# Substitutions in a minibinder against orotate phosphoribosyltransferase

The starting design is an 82-residue minibinder that lays two helices against orotate phosphoribosyltransferase from Nitrososphaerota.

Target: MSYIDELTALLRRSNCVKSGEFTLSSGRRSRIYIDLRSILSHPREFKKLISLCSQAIGEIEFEILAGVESSGIPLATALALENELPMIYVRREAKAHGLGKIVEGDFEPGRRVLVVDDVATTGSSLARAVEALRSAGLLVSDAFVVVDRREGAGEKLAALNVKLTPLATVDQILSRLNGGGSGC

Starting design: SMSEEERRERRYRLTMRLEQLQAQKRAAEERRREAQAQLRALGGDADSEEGKALRRLIEILARFIREDQREIRGTKAKLAAL

Computed backbone of the complex, before any changes:
């Protein structure tokens, strides 16, 4: 059994597989989408997800996890605790009293960071986080997400010389939900 | 030497890593082909800022593909050695 089967099952058990009706520009209808916010309410499934994510990032070279606010922070926190790694995070907006600071936490310049979020769509939030972290003196070559929706994040991050590593693409998950793409 | 449980766990991790790498390489290859097609569609505009950006993206993706291929070969070798 592949890890995609394990991931798909835990997403179903944790109410992360949502249904809806819409027409895509390609003419295909998609009734299913992935929303990881529900994982926080399902601690056993969340723990299993973290185990898979820990294995998926095990060969990436980094010293510090950086969660993208808000959705990336719970994932980065759980990974940091599981792996005994330091963590920082990147705010969506600068604090009014923080002199424009958007990177929170303790770090030394020159440390290598893995940027973490739950789902990659266009990659705009990830790209902004990369730029903020580099401006703070950190080295960023990699970003990790649980699901890549294949909406351009990979290209956007590659243009910044950042490799996006997903645990899975949306296509891999949908394939398991649809019985290998039989159309049902 | 490893125990049977340790060998089974390592085989699982290496198999997962191999599957991940193959998917990443396929995705990077697709992105590279798309960028190459976009660059060709620019024609005489290949020296524009858009053309220069596409050339850089193609080069970065080519490097990612080579890295993934090297790691795929290494992961396969480790699996074969179990």
């Amino acid at each position: 059994m592949s890890y995609i089967d394990e991931l798909t099952a835990l997403l179903r058990r944790s109410n992360c597989v949502k249904s809806g009706e819409f027409t895509l520009s390609s003419g295909r209808r998609s009734r299913i989408y992935i929303d990881l916010r529900s994982i926080l309410s399902h601690p056993r499934e969340f723990k299993k997800l973290i185990s898979l994510c820990s294995q998926a990032i095990g060969e990436i070279e980094f010293e510090i996890l950086a969660g993208v606010e808000s959705s990336g922070i719970p994932l980065a926190t759980a990974l940091a605790l599981e792996n005994e790694l330091p963590m920082i995070y990147v705010r969506r907006e600068a604090k009014a009293h923080g002199l424009g600071k958007i990177v929170e936490g303790d770090f030394e310049p020159g440390r290598r960071v893995l940027v973490v979020d739950d789902v990659a769509t266009t990659g705009s939030s990830l790209a902004r986080a990369v730029e903020a972290l580099r401006s703070a003196g950190l080295l960023v070559s990699d970003a990790f997400v649980v699901v890549d929706r294949r909406e351009g994040a990979g290209e956007k991050l590659a243009a910044l010389n950042v490799k996006l590593t997903p645990l899975a693409t949306v296509d891999q998950i949908l394939s398991r939900l649809n019985g290998g793409g039989s159309g049902c | 030497s490893m125990s049977e449980e340790e060998r089974r766990e390592r085989r699982y991790r290496l198999t997962m890593r191999l599957e991940q790498l193959q998917a990443q390489k396929r995705a990077a290859e697709e992105r590279r082909r798309e960028a190459q097609a976009q660059l060709r569609a620019l024609g005489g505009d290949a020296d524009s800022e858009e053309g220069k950006a596409l050339r850089r993206l193609i080069e970065i993706l080519a490097r990612f593909i080579r890295e993934d291929q090297r790691e795929i070969r290494g992961t396969k070798a480790k699996l074969a050695a179990l």

On the binder's first helix, Met16 nestles among target Tyr3, Leu52, Gln55 and Ala56, while Glu30 and Arg31 meet a charged patch of target Asp148, Arg150 and Glu155. The second helix runs along target Ala158 through Lys163.

Every structure and binding outcome here is a computed prediction, not a measurement. Each round alters the best design so far, called the template.

## Round 1: arginine 56 to alanine

In the Ala56 variant, predicted recognition of the target is poorer. Arg56 hydrogen-bonds to the backbone of target Ala159. Alanine's side chain cannot, which may explain why the variant has no reliable placement.

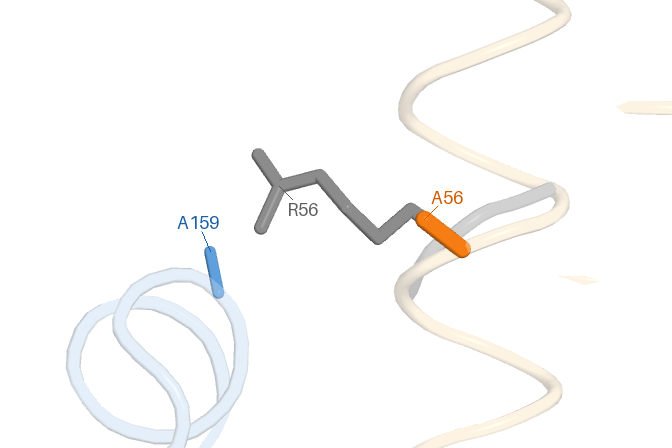
Arginine 56 (gray) to alanine (orange), beside target Ala159 (blue). Here and below, any dashes link polar atoms that lie close in one sampled model; some don't hold up in repeat predictions, and the text doesn't count them.

## Round 2: methionine 16 to phenylalanine, arginine 17 to glycine

In this variant, the binder's modeled hold is much weaker, and its position is uncertain. A rigid ring may fit poorly where Met16 sits, while glycine gives up Arg17's contact with target Glu59 and tends to loosen helices. Either could be responsible.

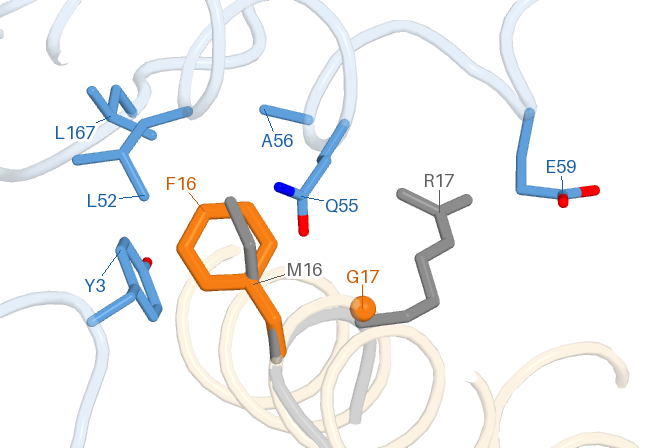
Methionine 16 to phenylalanine and arginine 17 to glycine, overlaid on the template pose near target Tyr3, Leu52 and Glu59.

## Round 3: methionine 16 to tyrosine, arginine 63 to threonine

Predicted binding with this pair worsens sharply, and no dependable pose emerges. Another ring replaces Met16, and threonine is probably too short to keep Arg63's hydrogen bond to target Asn161. The effects cannot be separated.

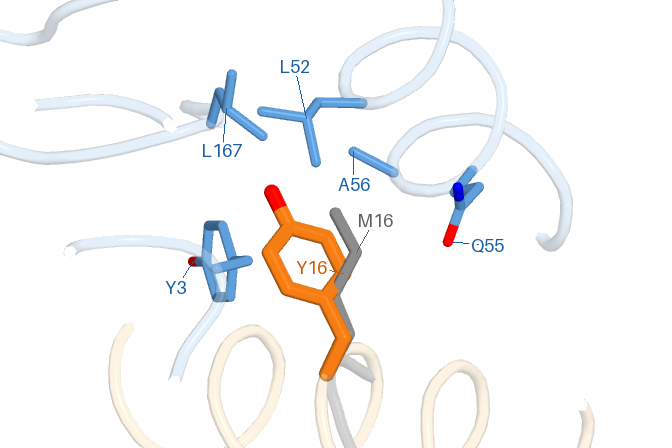
Methionine 16 to tyrosine, overlaid on the template pose near target Tyr3, Leu52 and Gln55.

## Round 4: methionine 16 to aspartate, glutamine 20 to tyrosine

In this variant, computed recognition is much poorer, with no settled placement. Aspartate brings charge into a largely nonpolar site, and tyrosine adds bulk where Gln20 only grazes target Tyr3, Ala56, Thr165 and Pro166. Both may contribute.

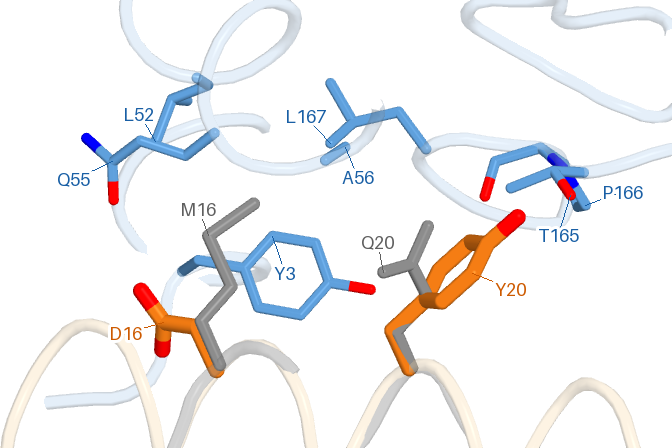
Methionine 16 to aspartate and glutamine 20 to tyrosine, overlaid on the template pose near target Tyr3, Leu52 and Pro166.

## Round 5: arginine 13 to leucine

In the Leu13 variant, the expected hold is far weaker. Arg13 rests against target Gln55, a polar neighbor that may suit leucine less. Without a trustworthy pose, the size of the loss is unexplained.

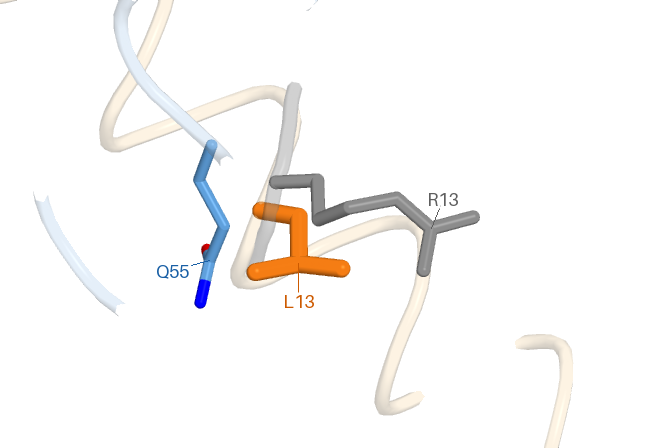
Arginine 13 to leucine, overlaid on the template pose beside target Gln55.

## Round 6: glutamate 34 to arginine, isoleucine 60 to leucine

Modeled binding with these substitutions worsens. In the template, Glu34 lies near the like-charged target Glu155, and Ile60 touches target Ala158 and Asn161. Reversing the charge might relieve repulsion, but the binder relocates: Arg34 brushes target Ala96, and Leu60 meets target Ile102, Glu131 and Ala132.

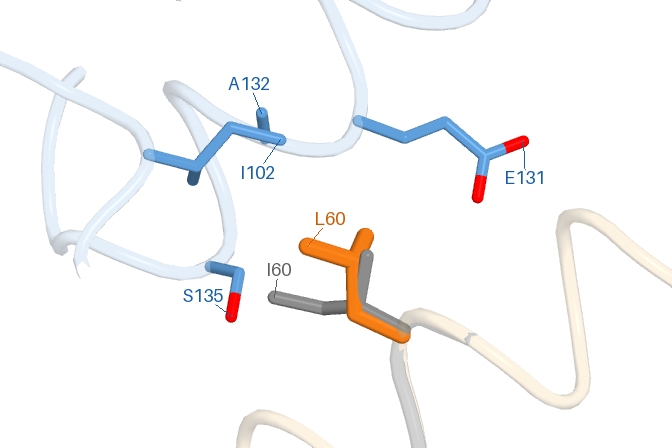
Isoleucine 60 to leucine, with the template overlaid on the new pose near target Ile102, Glu131 and Ala132.

## Round 7: arginine 17 to tyrosine

In the Tyr17 variant, predicted recognition is much poorer, and placement is doubtful. Arg17 leans on target Glu59, so a flexible, positive side chain plausibly suits this acidic spot better than a neutral ring.

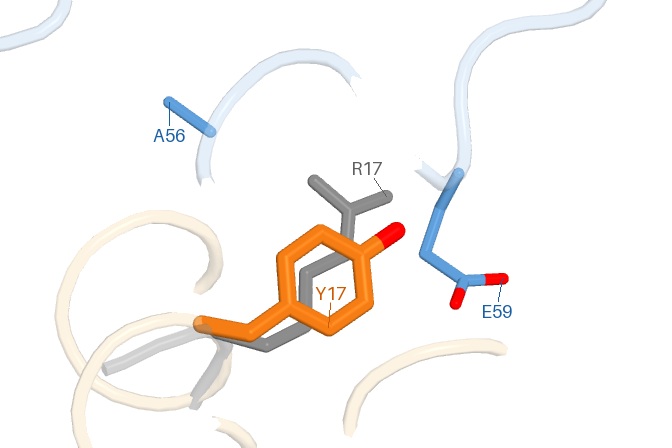
Arginine 17 to tyrosine, overlaid on the template pose near target Ala56 and Glu59.

## Round 8: alanine 27 to leucine

In the Leu27 variant, the binder's predicted hold is much stronger. Ala27 makes no consistent contact, whereas leucine reaches target Arg150 and Thr169, probably filling a gap against their nonpolar portions. Although Arg13 loses its contact with target Gln55, this variant becomes the template.

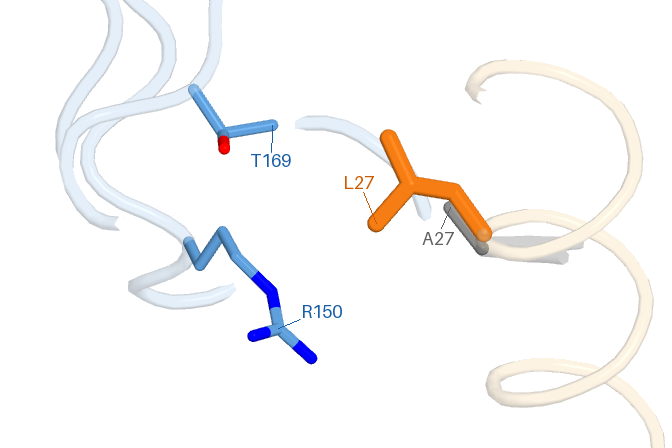
Alanine 27 to leucine, beside target Arg150 and Thr169.

## Round 9: glutamine 20 to aspartate

Computed binding with Asp20 worsens greatly, leaving no clear pose. In the new template, Gln20 touches target Ala56 and hydrogen-bonds to its backbone. Aspartate is charged and cannot donate a hydrogen bond, likely a poor match for backbone carbonyls.

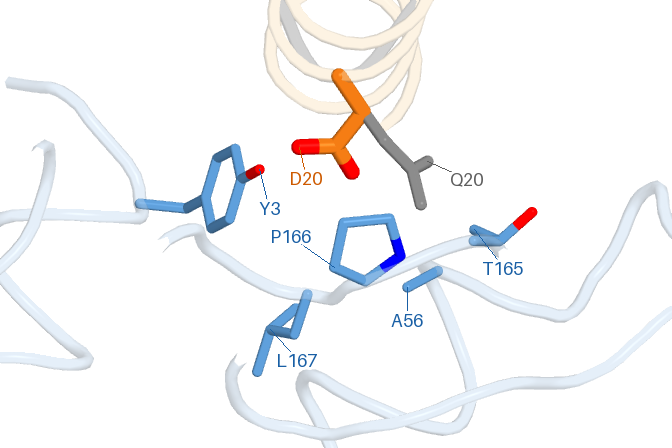
Glutamine 20 to aspartate, overlaid on the template pose near target Tyr3, Ala56 and Pro166.

## Round 10: isoleucine 60 to asparagine

In the Asn60 variant, modeled recognition is essentially intact. Ile60's packing against target Ala158 gives way to a hydrogen bond with that residue's backbone and contact with target Asn161. Binder Leu61 now meets target Ala158, and binder Phe64 meets target Asn161. The exchange appears even, and the template keeps isoleucine.

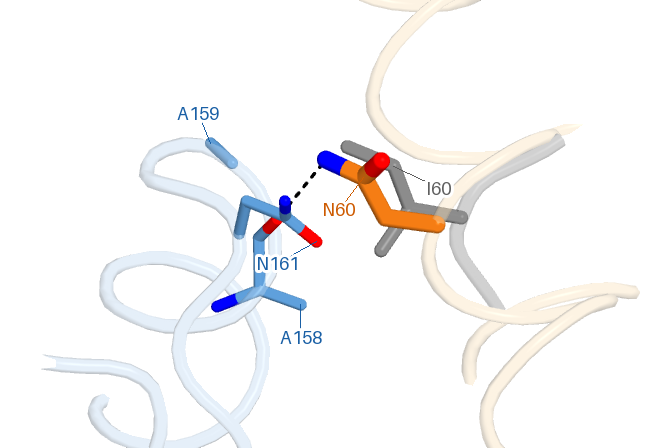
Isoleucine 60 to asparagine, beside target Ala158, Ala159 and Asn161.

## Round 11: glutamine 24 to tyrosine, arginine 31 to methionine

In this variant, the computed hold is far weaker. Gln24's contact with target Thr165 disappears, as do binder Arg31's salt bridges to target Asp148 and Glu155. The binder sits elsewhere, with Tyr24 against the target's Phe22 and Arg31, and Met31 against target Gly20 and Tyr33. Lost charge pairing is a plausible cause, though not isolated here.

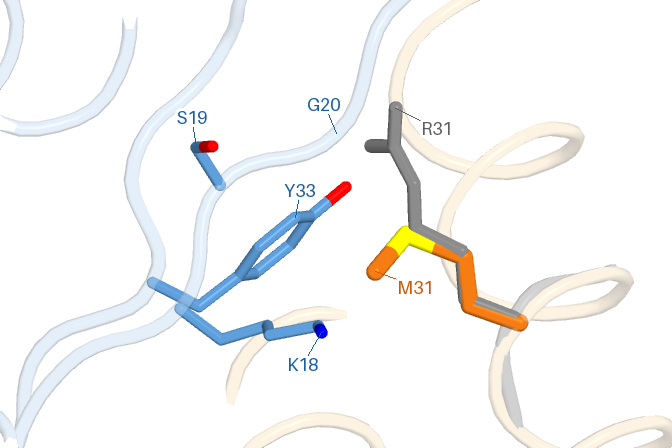
Arginine 31 to methionine, with the template overlaid on the new pose near target Gly20 and Tyr33.

## Round 12: arginine 31 to valine

Predicted binding with Val31 worsens sharply, with no convincing placement. Short, neutral valine cannot form salt bridges to target Asp148 and Glu155. This lone substitution suggests that arginine's reach and charge matter.

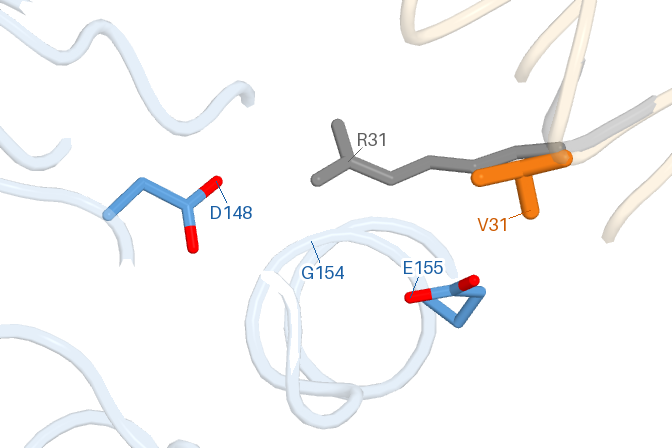
Arginine 31 to valine, overlaid on the template pose near target Asp148, Gly154 and Glu155.

## Round 13: isoleucine 60 to leucine

In the Leu60 variant, expected recognition is much poorer, and the pose is uncertain. Leucine branches differently and may not reproduce Ile60's fit against target Ala158. Yet similarly shaped asparagine is tolerated, so the contacts do not fully explain this.

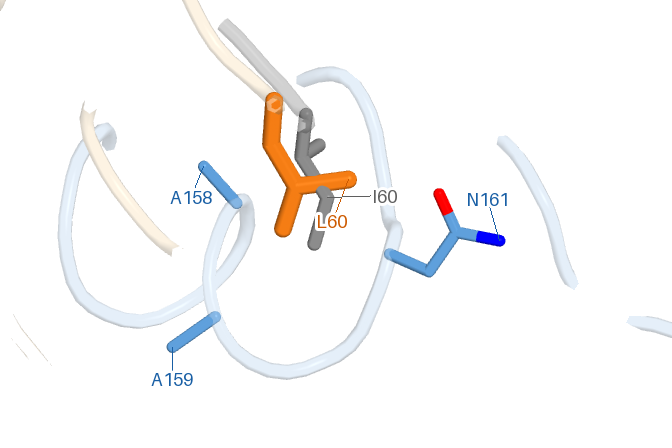
Isoleucine 60 to leucine, beside target Ala158, Ala159 and Asn161.

## Round 14: leucine 27 to alanine, phenylalanine 64 to glutamine

In this variant, the modeled hold is much weaker. Ala27 only skims target Arg150. Phe64 covers target Ala158, Val162 and Lys163, whereas Gln64 touches target Ala158 and hydrogen-bonds to the backbone of target Gly154. The binder shifts, gaining contacts through its Arg13 and Gln24 but losing those of Arg17 and Gln20. Undoing round 8 probably contributes, so glutamine's own effect is unclear.

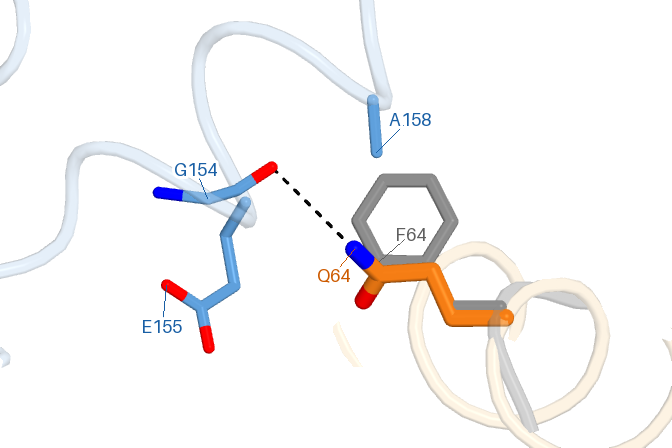
Phenylalanine 64 to glutamine, with the template overlaid on the new pose near target Gly154, Glu155 and Ala158.

## Round 15: glutamine 20 to asparagine, alanine 23 to glutamate

Predicted binding with this pair improves. Asn20 trades glutamine's contact with target Ala56 for hydrogen bonds to target Tyr3 and the backbone of target Pro166 and Leu167. Where Ala23 scarcely reaches target Gln172, Glu23 lies against both it and target Thr169. Binder Leu61 also gains contact with target Ala158, though binder Arg26 nears the like-charged target Arg150. The shorter amide, the longer reach at 23, or both may help, and both enter the template.

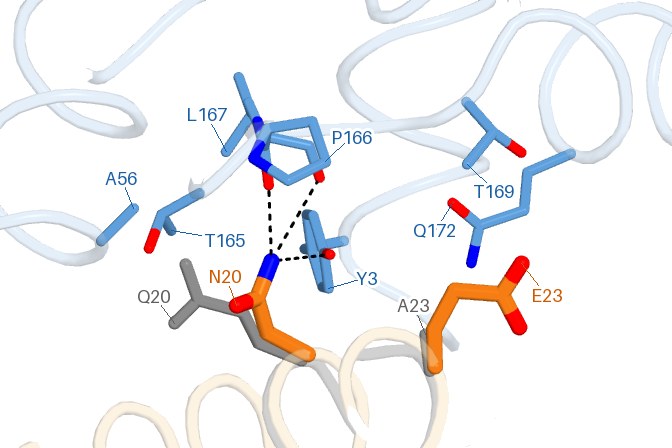
Glutamine 20 to asparagine and alanine 23 to glutamate, near target Tyr3, Pro166, Leu167, Thr169 and Gln172.

## Round 16: isoleucine 60 to phenylalanine

In the Phe60 variant, computed recognition is far poorer. The side chain stays against target Asn161 but moves from target Ala158 to Ala159. Binder Glu23 loses contact with target Thr169, and binder Glu67 loses its salt bridge to target Lys163, suggesting that the ring's bulk disturbs the wider interface.

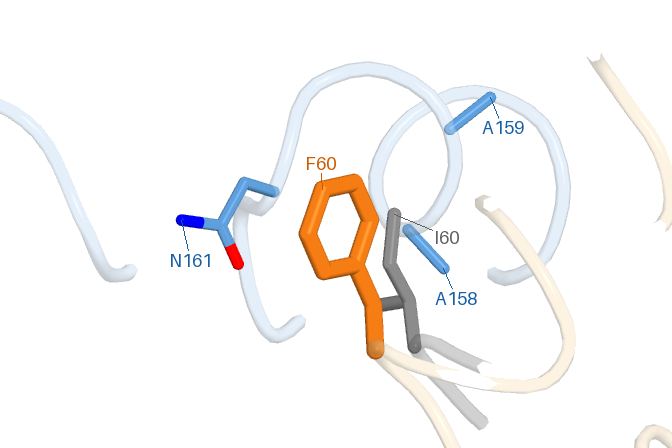
Isoleucine 60 to phenylalanine, beside target Ala158, Ala159 and Asn161.

## The final design and what the target favors

The best design is the round 15 template, carrying Asn20, Glu23 and Leu27. Its interface is confidently modeled, and its predicted binding is far better than the starting design's.

Final design: SMSEEERRERRYRLTMRLENLQEQKRLAEERRREAQAQLRALGGDADSEEGKALRRLIEILARFIREDQREIRGTKAKLAAL

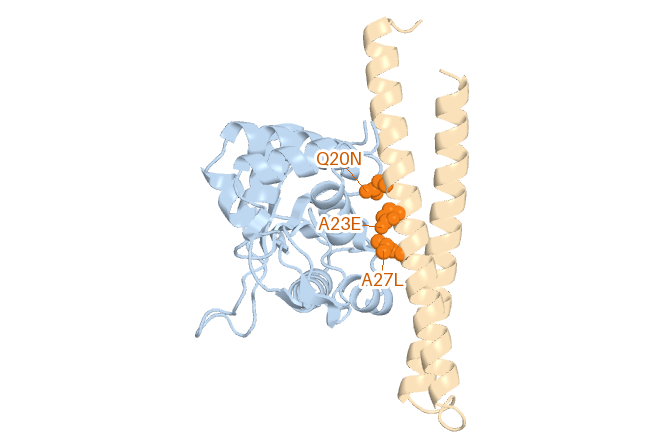
The final complex, with the target pale blue, the binder pale orange and the substituted side chains as orange spheres.

On the binder's first helix, the predictions favor leucine at 27 against target Arg150 and Thr169, arginine at 31 against target Asp148 and Glu155, and arginine at 17 beside target Glu59. They favor Asn20, a hydrogen-bonding amide, together with the long side chain of Glu23. Flexible, nonpolar Met16 appears worth keeping, although it is never replaced alone.

On the second helix, they favor isoleucine or asparagine at 60 near target Ala158. The best model also retains aromatic Phe64 and the acidic Glu67 and Asp68 around target Lys163.

The predictions disfavor aspartate at 20, valine at 31, tyrosine at 17, and leucine or phenylalanine at 60. They also caution against replacing Arg13 or Arg56, even though neither makes a steady contact in the final model.